Point changes in a minibinder against homoserine kinase

The target, homoserine kinase from Candidatus Portiera aleyrodidarum: MAVFTKLKKKQLILFLNSFNIKKIRKFKEVNQGTENSTFFINTENKKFVLTLFEQGEYKDLVFFIDLLKFLYSHCFPVAVPLKDKNNIRIKKLSGKNALLFPKLYGRHPKKPNIEQCSIIGKTLGKLHSISKYFKLKKQNLRDLNWIILNYYKVIFFLNKTDQKLMFNQIYLLKNLVKNLKIPQGILHGDLFRDNTLFYGNNICGLIDFYNGCTGNLLFDLAILINDWCSDKYGKIIEYKYKAILKNYIIERPFTKQELYIWPKMLCLTALRYWISRLLVINIFPGFQKLKPKEPKKYRDILISRCNKHLPSLN

The starting binder, 66 residues long: SERERRLRELERQLKIAEKARRKAYKNRERLREKFESDGEFEVFMSFFDDLVEEIREEIRKVRRER

In silico complex, binder last:
Amino acid sequence: MAVFTKLKKKQLILFLNSFNIKKIRKFKEVNQGTENSTFFINTENKKFVLTLFEQGEYKDLVFFIDLLKFLYSHCFPVAVPLKDKNNIRIKKLSGKNALLFPKLYGRHPKKPNIEQCSIIGKTLGKLHSISKYFKLKKQNLRDLNWIILNYYKVIFFLNKTDQKLMFNQIYLLKNLVKNLKIPQGILHGDLFRDNTLFYGNNICGLIDFYNGCTGNLLFDLAILINDWCSDKYGKIIEYKYKAILKNYIIERPFTKQELYIWPKMLCLTALRYWISRLLVINIFPGFQKLKPKEPKKYRDILISRCNKHLPSLN
Amino acid sequence: SERERRLRELERQLKIAEKARRKAYKNRERLREKFESDGEFEVFMSFFDDLVEEIREEIRKVRRER
């Protein structure tokens, strides 16, 4: 896991001067994940987000920049990294690769209303529908293979009931996806409410494309549904579910194979976050200060998707 | 090359799968306590054996393509 980089104000002033940005009023470390150091920067008249990449390769950043430029050129509300005085976007700071973004306006919706749900469904549908025009590829590193290869790390933290639940779903999903052929394209890879920005009923931002990749389009939608449409007991909030799916399907219709596998895709993505949260809380205890998210939430979501009929897609 | 990239990824996956299998076998008595029956436990243990062998076979197939 990442060791977060500390920055001194003097380092930051010199760095920002290479972008012709002066008069820093505030900066604040805001580390939201486990892989990057993130800073909010307020100047006299503008706000920025600085991200230091603690790990990863230069070519992964090229992929993300090109993806963001592509989405921006298609009128998606994303931030493109700024260029310095020499037209360079990928900079070095404290020995790490660094990107500087304009800070997008708006707030993430904690309890999205039906109109916000309709908007995000349409937005994701449009993103997926244009993804065939994006030429770069990057493997999805958080798919079923990731689940299978990380399961052994968390099994000792499960009681018998949870161990049986998790293994039975992994076993079933491995067999079901072996020959699965469904539409692929560009994914956001983590489209939680926390990664969207709204001002009223206007979407102002899609952020944190660090999980952006090439993969099954349905995987991305399942992540969205499980986060946006689950109550505190993991059960589907039907009016949000229908609003998102109706507006998504208009932009990117499901295939017959997708209709068949949809409930299992919801299970697969619930497993991804259940395991991820178990890893954070049990294997990396230094993150307790970050108030880690509860693994139980995604266990409850998984149970809901396994044992209940889902609302109709039509 | 695309073939070389695929082989490197399969070899990475194999090392992780082999590690998972070794840890399962090393801890088999403790892991048995997480299961209600010997039959369920045997399916669990064979999952790791099958996973490793499936990856090894895929590597053999890719290497035979000339």

The site was a largely helical patch of the target, with greasy and aromatic residues (I148, L149, Y151, Y152, I155, F156, F167, I170, Y171) flanked by K164 and K174. The binder laid two helices, joined by a short loop, across it. Below, every change is in the binder, and residues numbered above 66 are the target's. All structures and binding effects were computed rather than measured, so they could be mistaken. Each mutant was made from, and compared with, the best design up to that point, called the reference.

The first mutant was V43->Y, in helix 2, where the valine rested against F167. The predicted verdict was a badly impaired binder. No reliable pose emerged, so there were no new contacts to read. Possibly a tyrosine ring was too bulky for a spot that a small, branched side chain had filled.

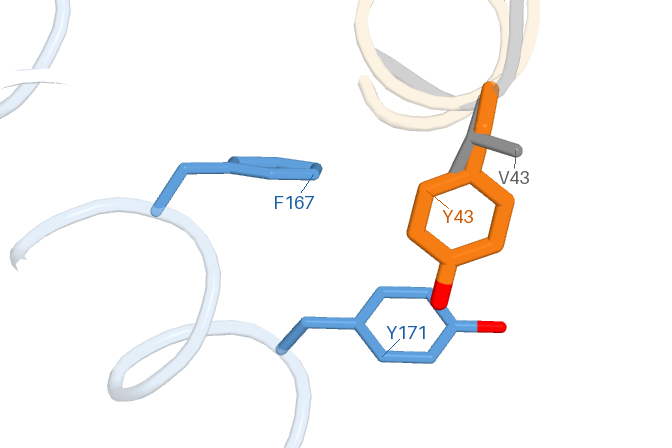
V43->Y on the earlier pose near F167 and Y171, with the old side chain gray, the new one orange and target residues blue. Only one of the repeated predictions is pictured each time, with dashes for its possible hydrogen bonds; the text goes by what most predictions agree on, which may be fewer bonds.

Q13->L changed a helix 1 glutamine that lay against L149. In the prediction, association with the target seemed to deteriorate sharply, and the binder could not be placed with confidence. Leucine beside leucine sounds attractive, but this position may have needed a polar tip that could remain in water.

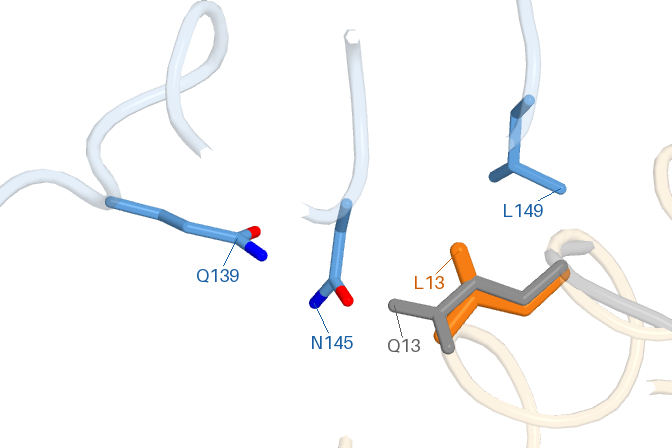
Q13->L overlaid on the earlier pose, with target Q139, N145 and L149.

E9->D shortened a helix 1 glutamate that only grazed Q139. Scoring placed its predicted binding far above the reference. D9 itself held no lasting contact, but the pose shifted and new contacts formed toward the binder's N-terminus: E2 made a salt bridge with K181, R12 leaned on Q139 and I16 on N145. Meanwhile A20 left Y152, N27 left F156, and K34 lost its hydrogen bond to the L158 backbone. The benefit was presumably indirect, since nothing at position 9 explained it. E9->D was carried forward as the new reference.

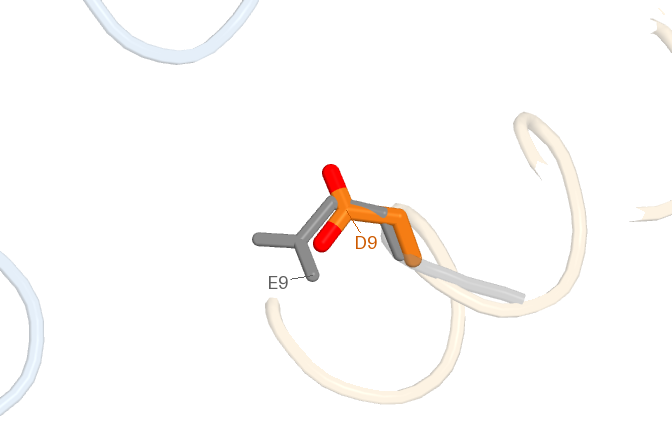
E9->D with the old binder laid onto the new pose; no target residue is near enough to show.

E36->S altered the connecting loop, where the glutamate lay along K160. It was predicted to hinder binding severely. The serine kept no steady hold on the target, and the N-terminal contacts of E2, R12 and I16 disappeared, although E40 gained a salt bridge with K164. A short, neutral side chain probably lacked the reach for this lysine-rich edge.

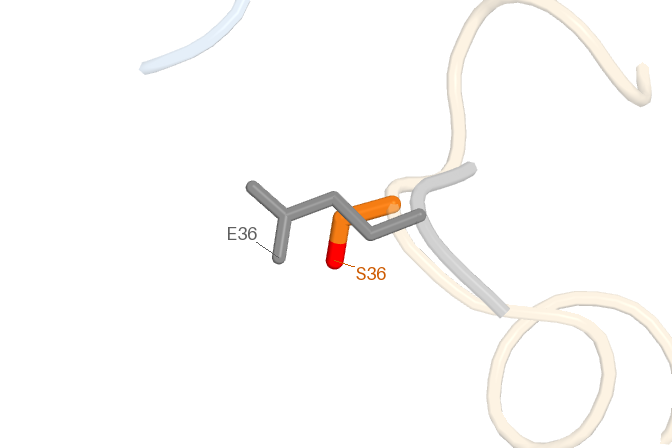
E36->S with the old binder laid onto the new pose; no target residue lies close enough to appear.

E36->D shortened that same K160-touching glutamate while keeping its charge. Predicted affinity fell far below that of the reference. The aspartate did form a salt bridge with K160, but the pose moved, losing the N-terminal contacts and regaining those that E9->D had given up. Together with the serine, this suggested that glutamate's length mattered and that charge alone was not enough.

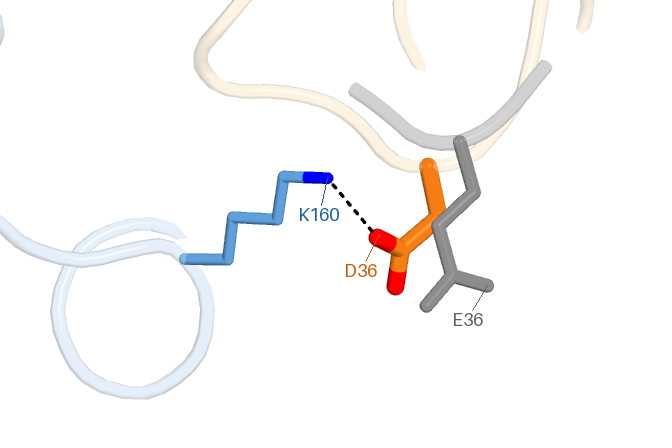
E36->D beside target K160, with the old binder laid onto the new pose.

F47->S replaced the helix 2 ring that sat among Y151, I170, Y171 and K174. The computed verdict was a much poorer binder, with no trustworthy pose. A small polar serine would likely have left a hollow among those rings and hydrocarbon chains, in the middle of the interface.

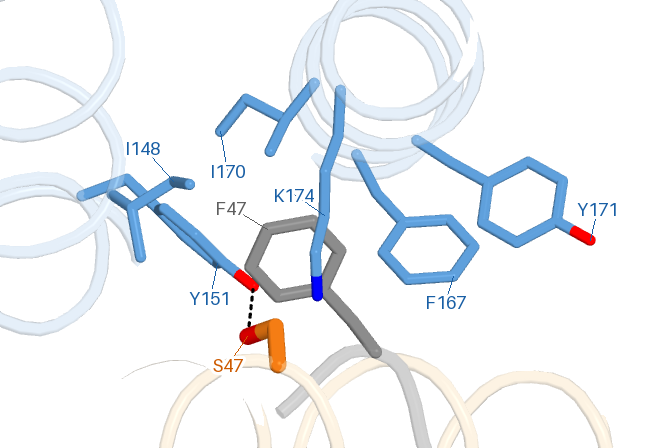
F47->S with target I148, Y151, F167, I170, Y171 and K174.

E54->Y swapped out a glutamate, further along helix 2, that formed salt bridges with K174 and K178. Modelled association appeared to weaken greatly. The tyrosine merely brushed N145, and the binder shifted, gaining a Q13 hydrogen bond to Q139 but dropping the N-terminal contacts. Removing a negative charge from beside the lysines was the likely cost.

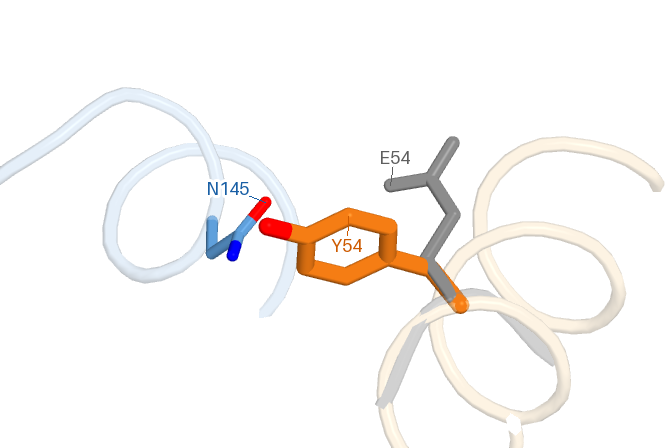
E54->Y near target N145, with the old binder laid onto the new pose.

E54->L put an aliphatic side chain in place of the same lysine-paired glutamate. Its predicted binding ranked far below the reference, and no dependable pose was found. Leucine favors helices and can lie against a lysine's hydrocarbon stem, but that apparently was no substitute for pairing with the charged tip.

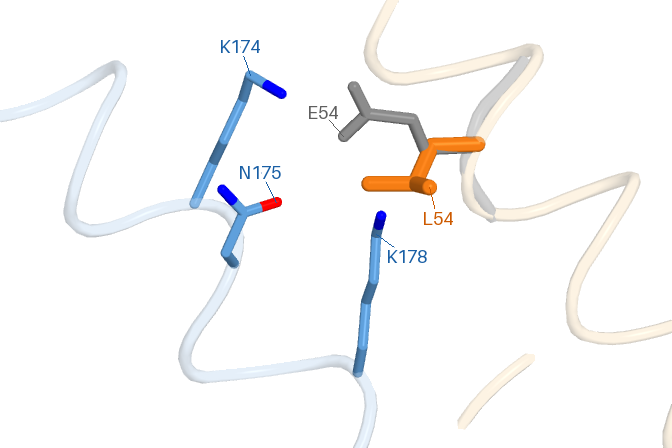
E54->L overlaid on the earlier pose, with target K174, N175 and K178.

N27->Y enlarged a helix 1 asparagine that made only glancing contact with Y152. The change was predicted to be roughly neutral for binding. The new ring did settle against Y152, but hydrogen bonds were lost between the K34 backbone and K160 and between D50 and Y171. Gain and loss may have cancelled, and the reference kept N27.

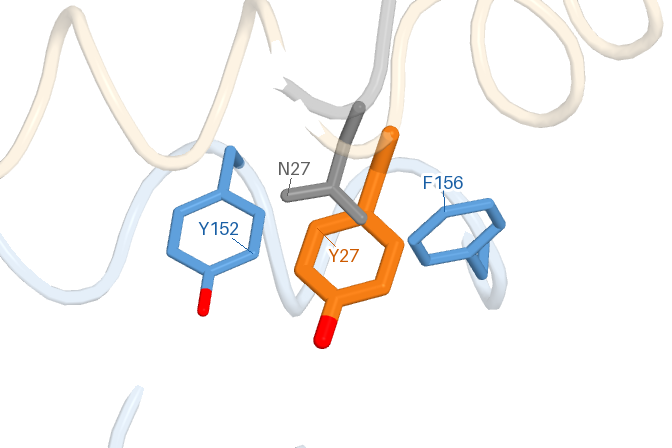
N27->Y with target Y152 and F156.

L51->K introduced a charge in helix 2, where leucine had been in contact with I148 and K174. Expected affinity decreased relative to the reference. In a shifted pose lacking the N-terminal contacts, the lysine hydrogen-bonded to N145 and lay against it and L149. It had found partners, but a positive charge probably suited the space between greasy I148 and positive K174 less well than leucine did.

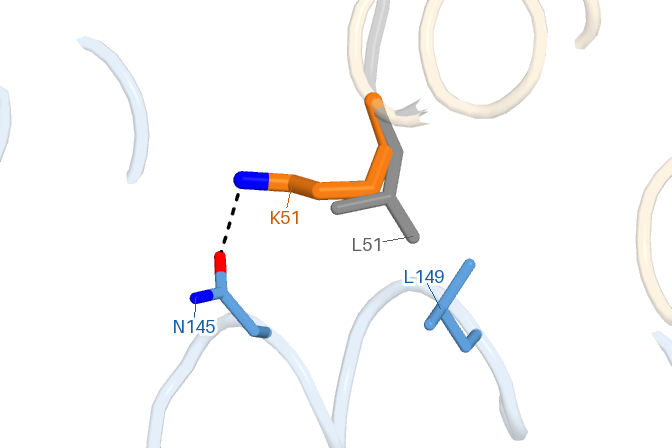
L51->K with target N145 and L149, the old binder laid onto the new pose.

L31->Y changed a helix 1 leucine that nestled against I155 and F156. The prediction was for a heavily impaired binder, and it offered no convincing pose. The longer, rigid ring and its hydroxyl may not have fitted that greasy spot.

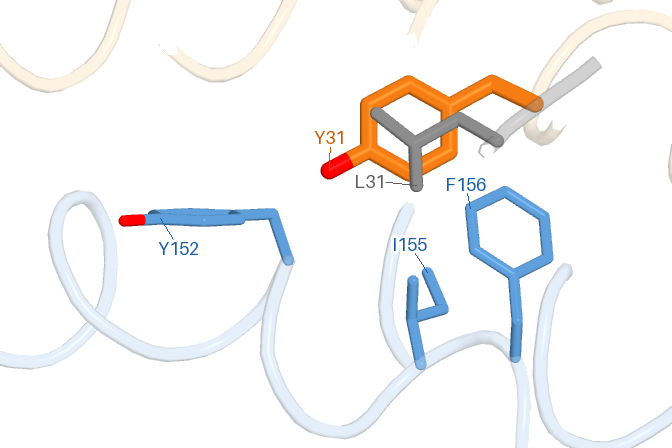
L31->Y with target Y152, I155 and F156.

L31->M gave the position facing I155 and F156 an unbranched hydrophobic chain. Association seemed to suffer greatly in the model. Methionine touched the same residues and K34 regained the L158 backbone, while E2 lost K181, I16 lost N145 and A20 lost I148. The local contacts did not explain so large a drop, though a compact, branched shape may have mattered as well as greasiness.

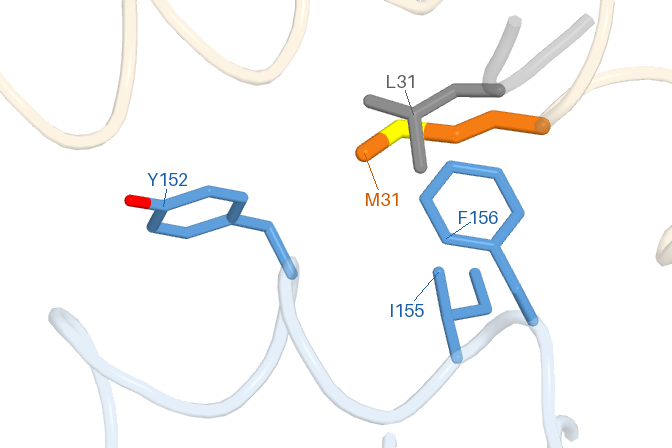
L31->M with target Y152, I155 and F156.

F47->V traded the ring lodged among Y151, I170, Y171 and K174 for a small hydrophobic group. Computed binding came out far below the reference. The valine reached only I148 and K174, and the binder slid, bringing V43 onto Y171 and F44 onto F167 at the expense of the N-terminal contacts. Taken with the serine, this pointed to a need for a large side chain, perhaps specifically an aromatic one.

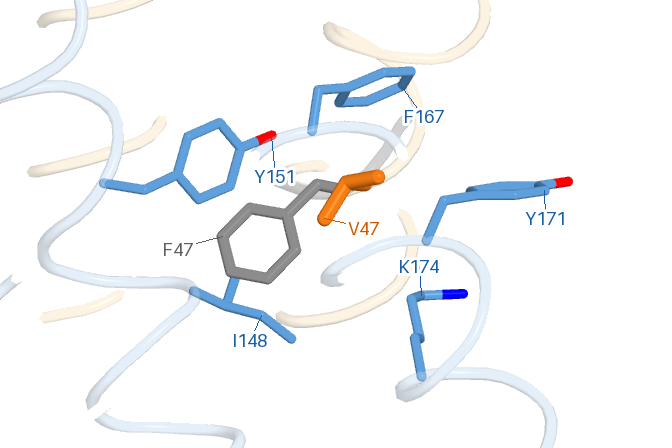
F47->V with target I148, Y151, F167, Y171 and K174, the old binder laid onto the new pose.

D50->V removed a helix 2 aspartate that hydrogen-bonded to Y171. It was predicted to hinder binding. The valine rested on K174 and the pose changed, with F35 moving onto Q163 and F167 and the N-terminal contacts falling away. Valine could neither accept the tyrosine's hydrogen bond nor offset the lysine's charge, which plausibly accounted for the decline.

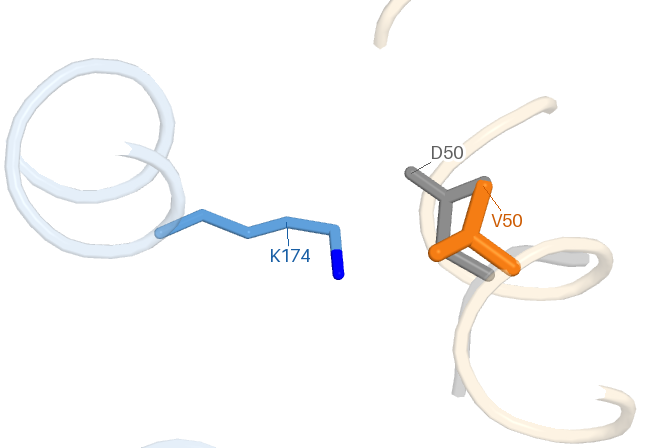
D50->V beside target K174, with the old binder laid onto the new pose.

E54->I placed a beta-branched residue where glutamate bridged to K174 and K178. Predicted affinity dropped steeply, and the placement of the binder was uncertain. Tyrosine, leucine and isoleucine differ in shape but all lack a charge, so the missing carboxylate was the simplest shared explanation.

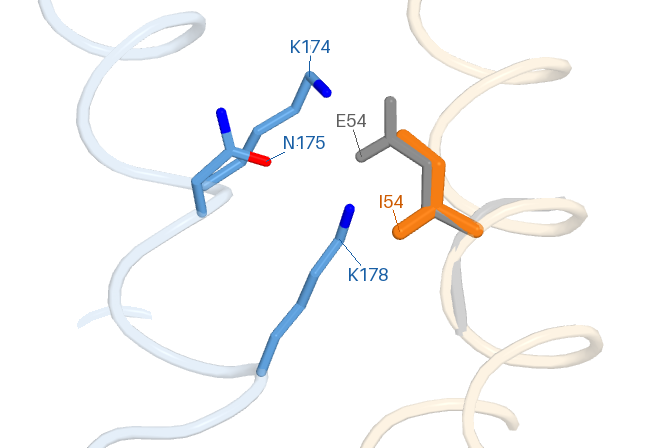
E54->I overlaid on the earlier pose, with target K174, N175 and K178.

F48->Y added a hydroxyl to a helix 2 ring that leaned on Y151. The predicted verdict was an improved binder. In a shifted pose, the tyrosine packed against I148 and Y152 and hydrogen-bonded to the backbone of both. K34 recovered its bond to the L158 backbone, and F35 settled on Q163 and F167. The hydroxyl probably supplied a polar anchor while the ring went on packing. The N-terminal contacts vanished here too, so their loss alone could not explain the earlier declines. F48->Y was kept, making E9->D/F48->Y the reference.

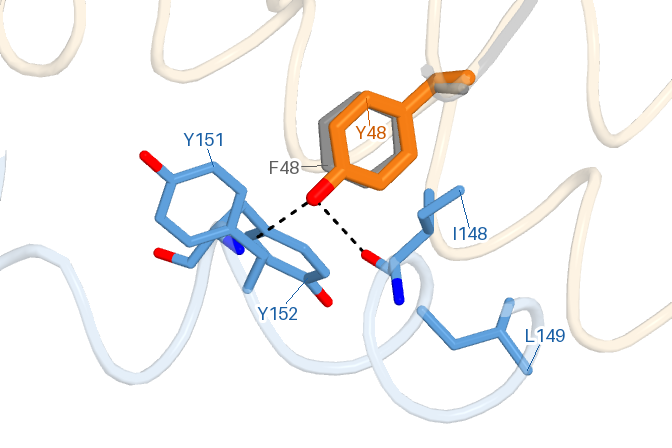
F48->Y with target I148, L149, Y151 and Y152, the old binder laid onto the new pose.

L31->I moved the branch point of the leucine, which in this reference touched Y152, I155 and F156. Modelled association seemed to hold about steady. Isoleucine kept I155 and F156 but not Y152. Elsewhere A20 picked up Y152 and F44 picked up I155, while E36 lost a salt bridge with K164. This fitted a preference for a branched chain of leucine's size, although tyrosine and methionine had been tried on a different reference. L31 stayed.

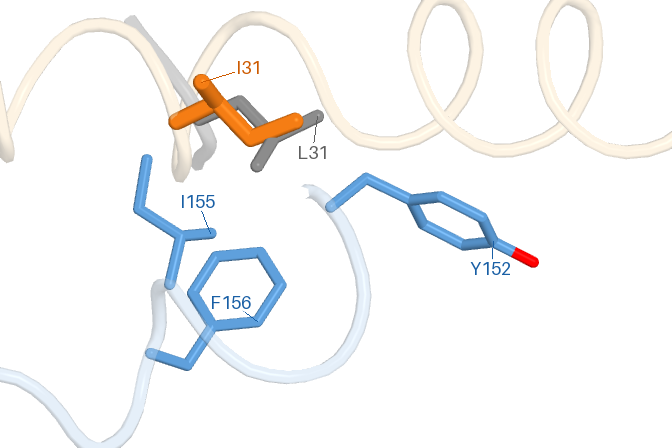
L31->I with target Y152, I155 and F156.

The best design overall was E9->D/F48->Y, predicted to bind far better than the starting binder, with a confidently modelled interface. Its sequence: SERERRLRDLERQLKIAEKARRKAYKNRERLREKFESDGEFEVFMSFYDDLVEEIREEIRKVRRER

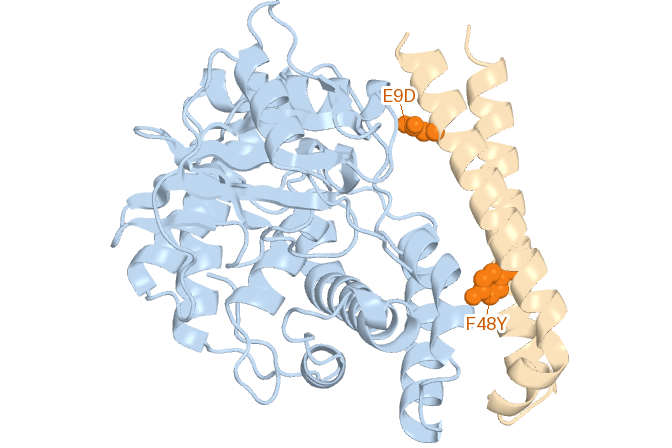
The whole final complex, target pale blue and binder pale orange, with the changed side chains D9 and Y48 as orange spheres.

What the predictions favored against this target was a closely fitted hydrophobic center. That meant a large ring at binder position 47, among Y151, F167, I170, Y171 and K174, and a tyrosine at 48 to reach the backbone of I148 and Y152. Around these, the preferred residues were leucine or isoleucine at 31 against I155 and F156, a small valine at 43 against F167, and leucine at 51 against I148. F35 and F44 also contributed packing in the final model, but were never varied.

At the rim, the predictions favored acids facing the target's lysines: a full-length glutamate at 36, which joined E40 in pairing with K164, and aspartate at 50, which ended up paired with K174. Glutamate at 54 beat every replacement tried, though its salt bridges were not among the final contacts. On helix 1, glutamine was preferred to leucine at 13 and aspartate to glutamate at 9, the latter for no clear local reason, and binder R12 ended up in a salt bridge with the target's E57.

The changes to avoid, by these predictions, were shrinking F47, putting tyrosine at 31 or 43 or methionine at 31, charging position 51, shortening E36, and trading rim acids for hydrophobic residues. A new contact was not enough on its own, since D36, K51 and Y27 each made one without any predicted gain in binding.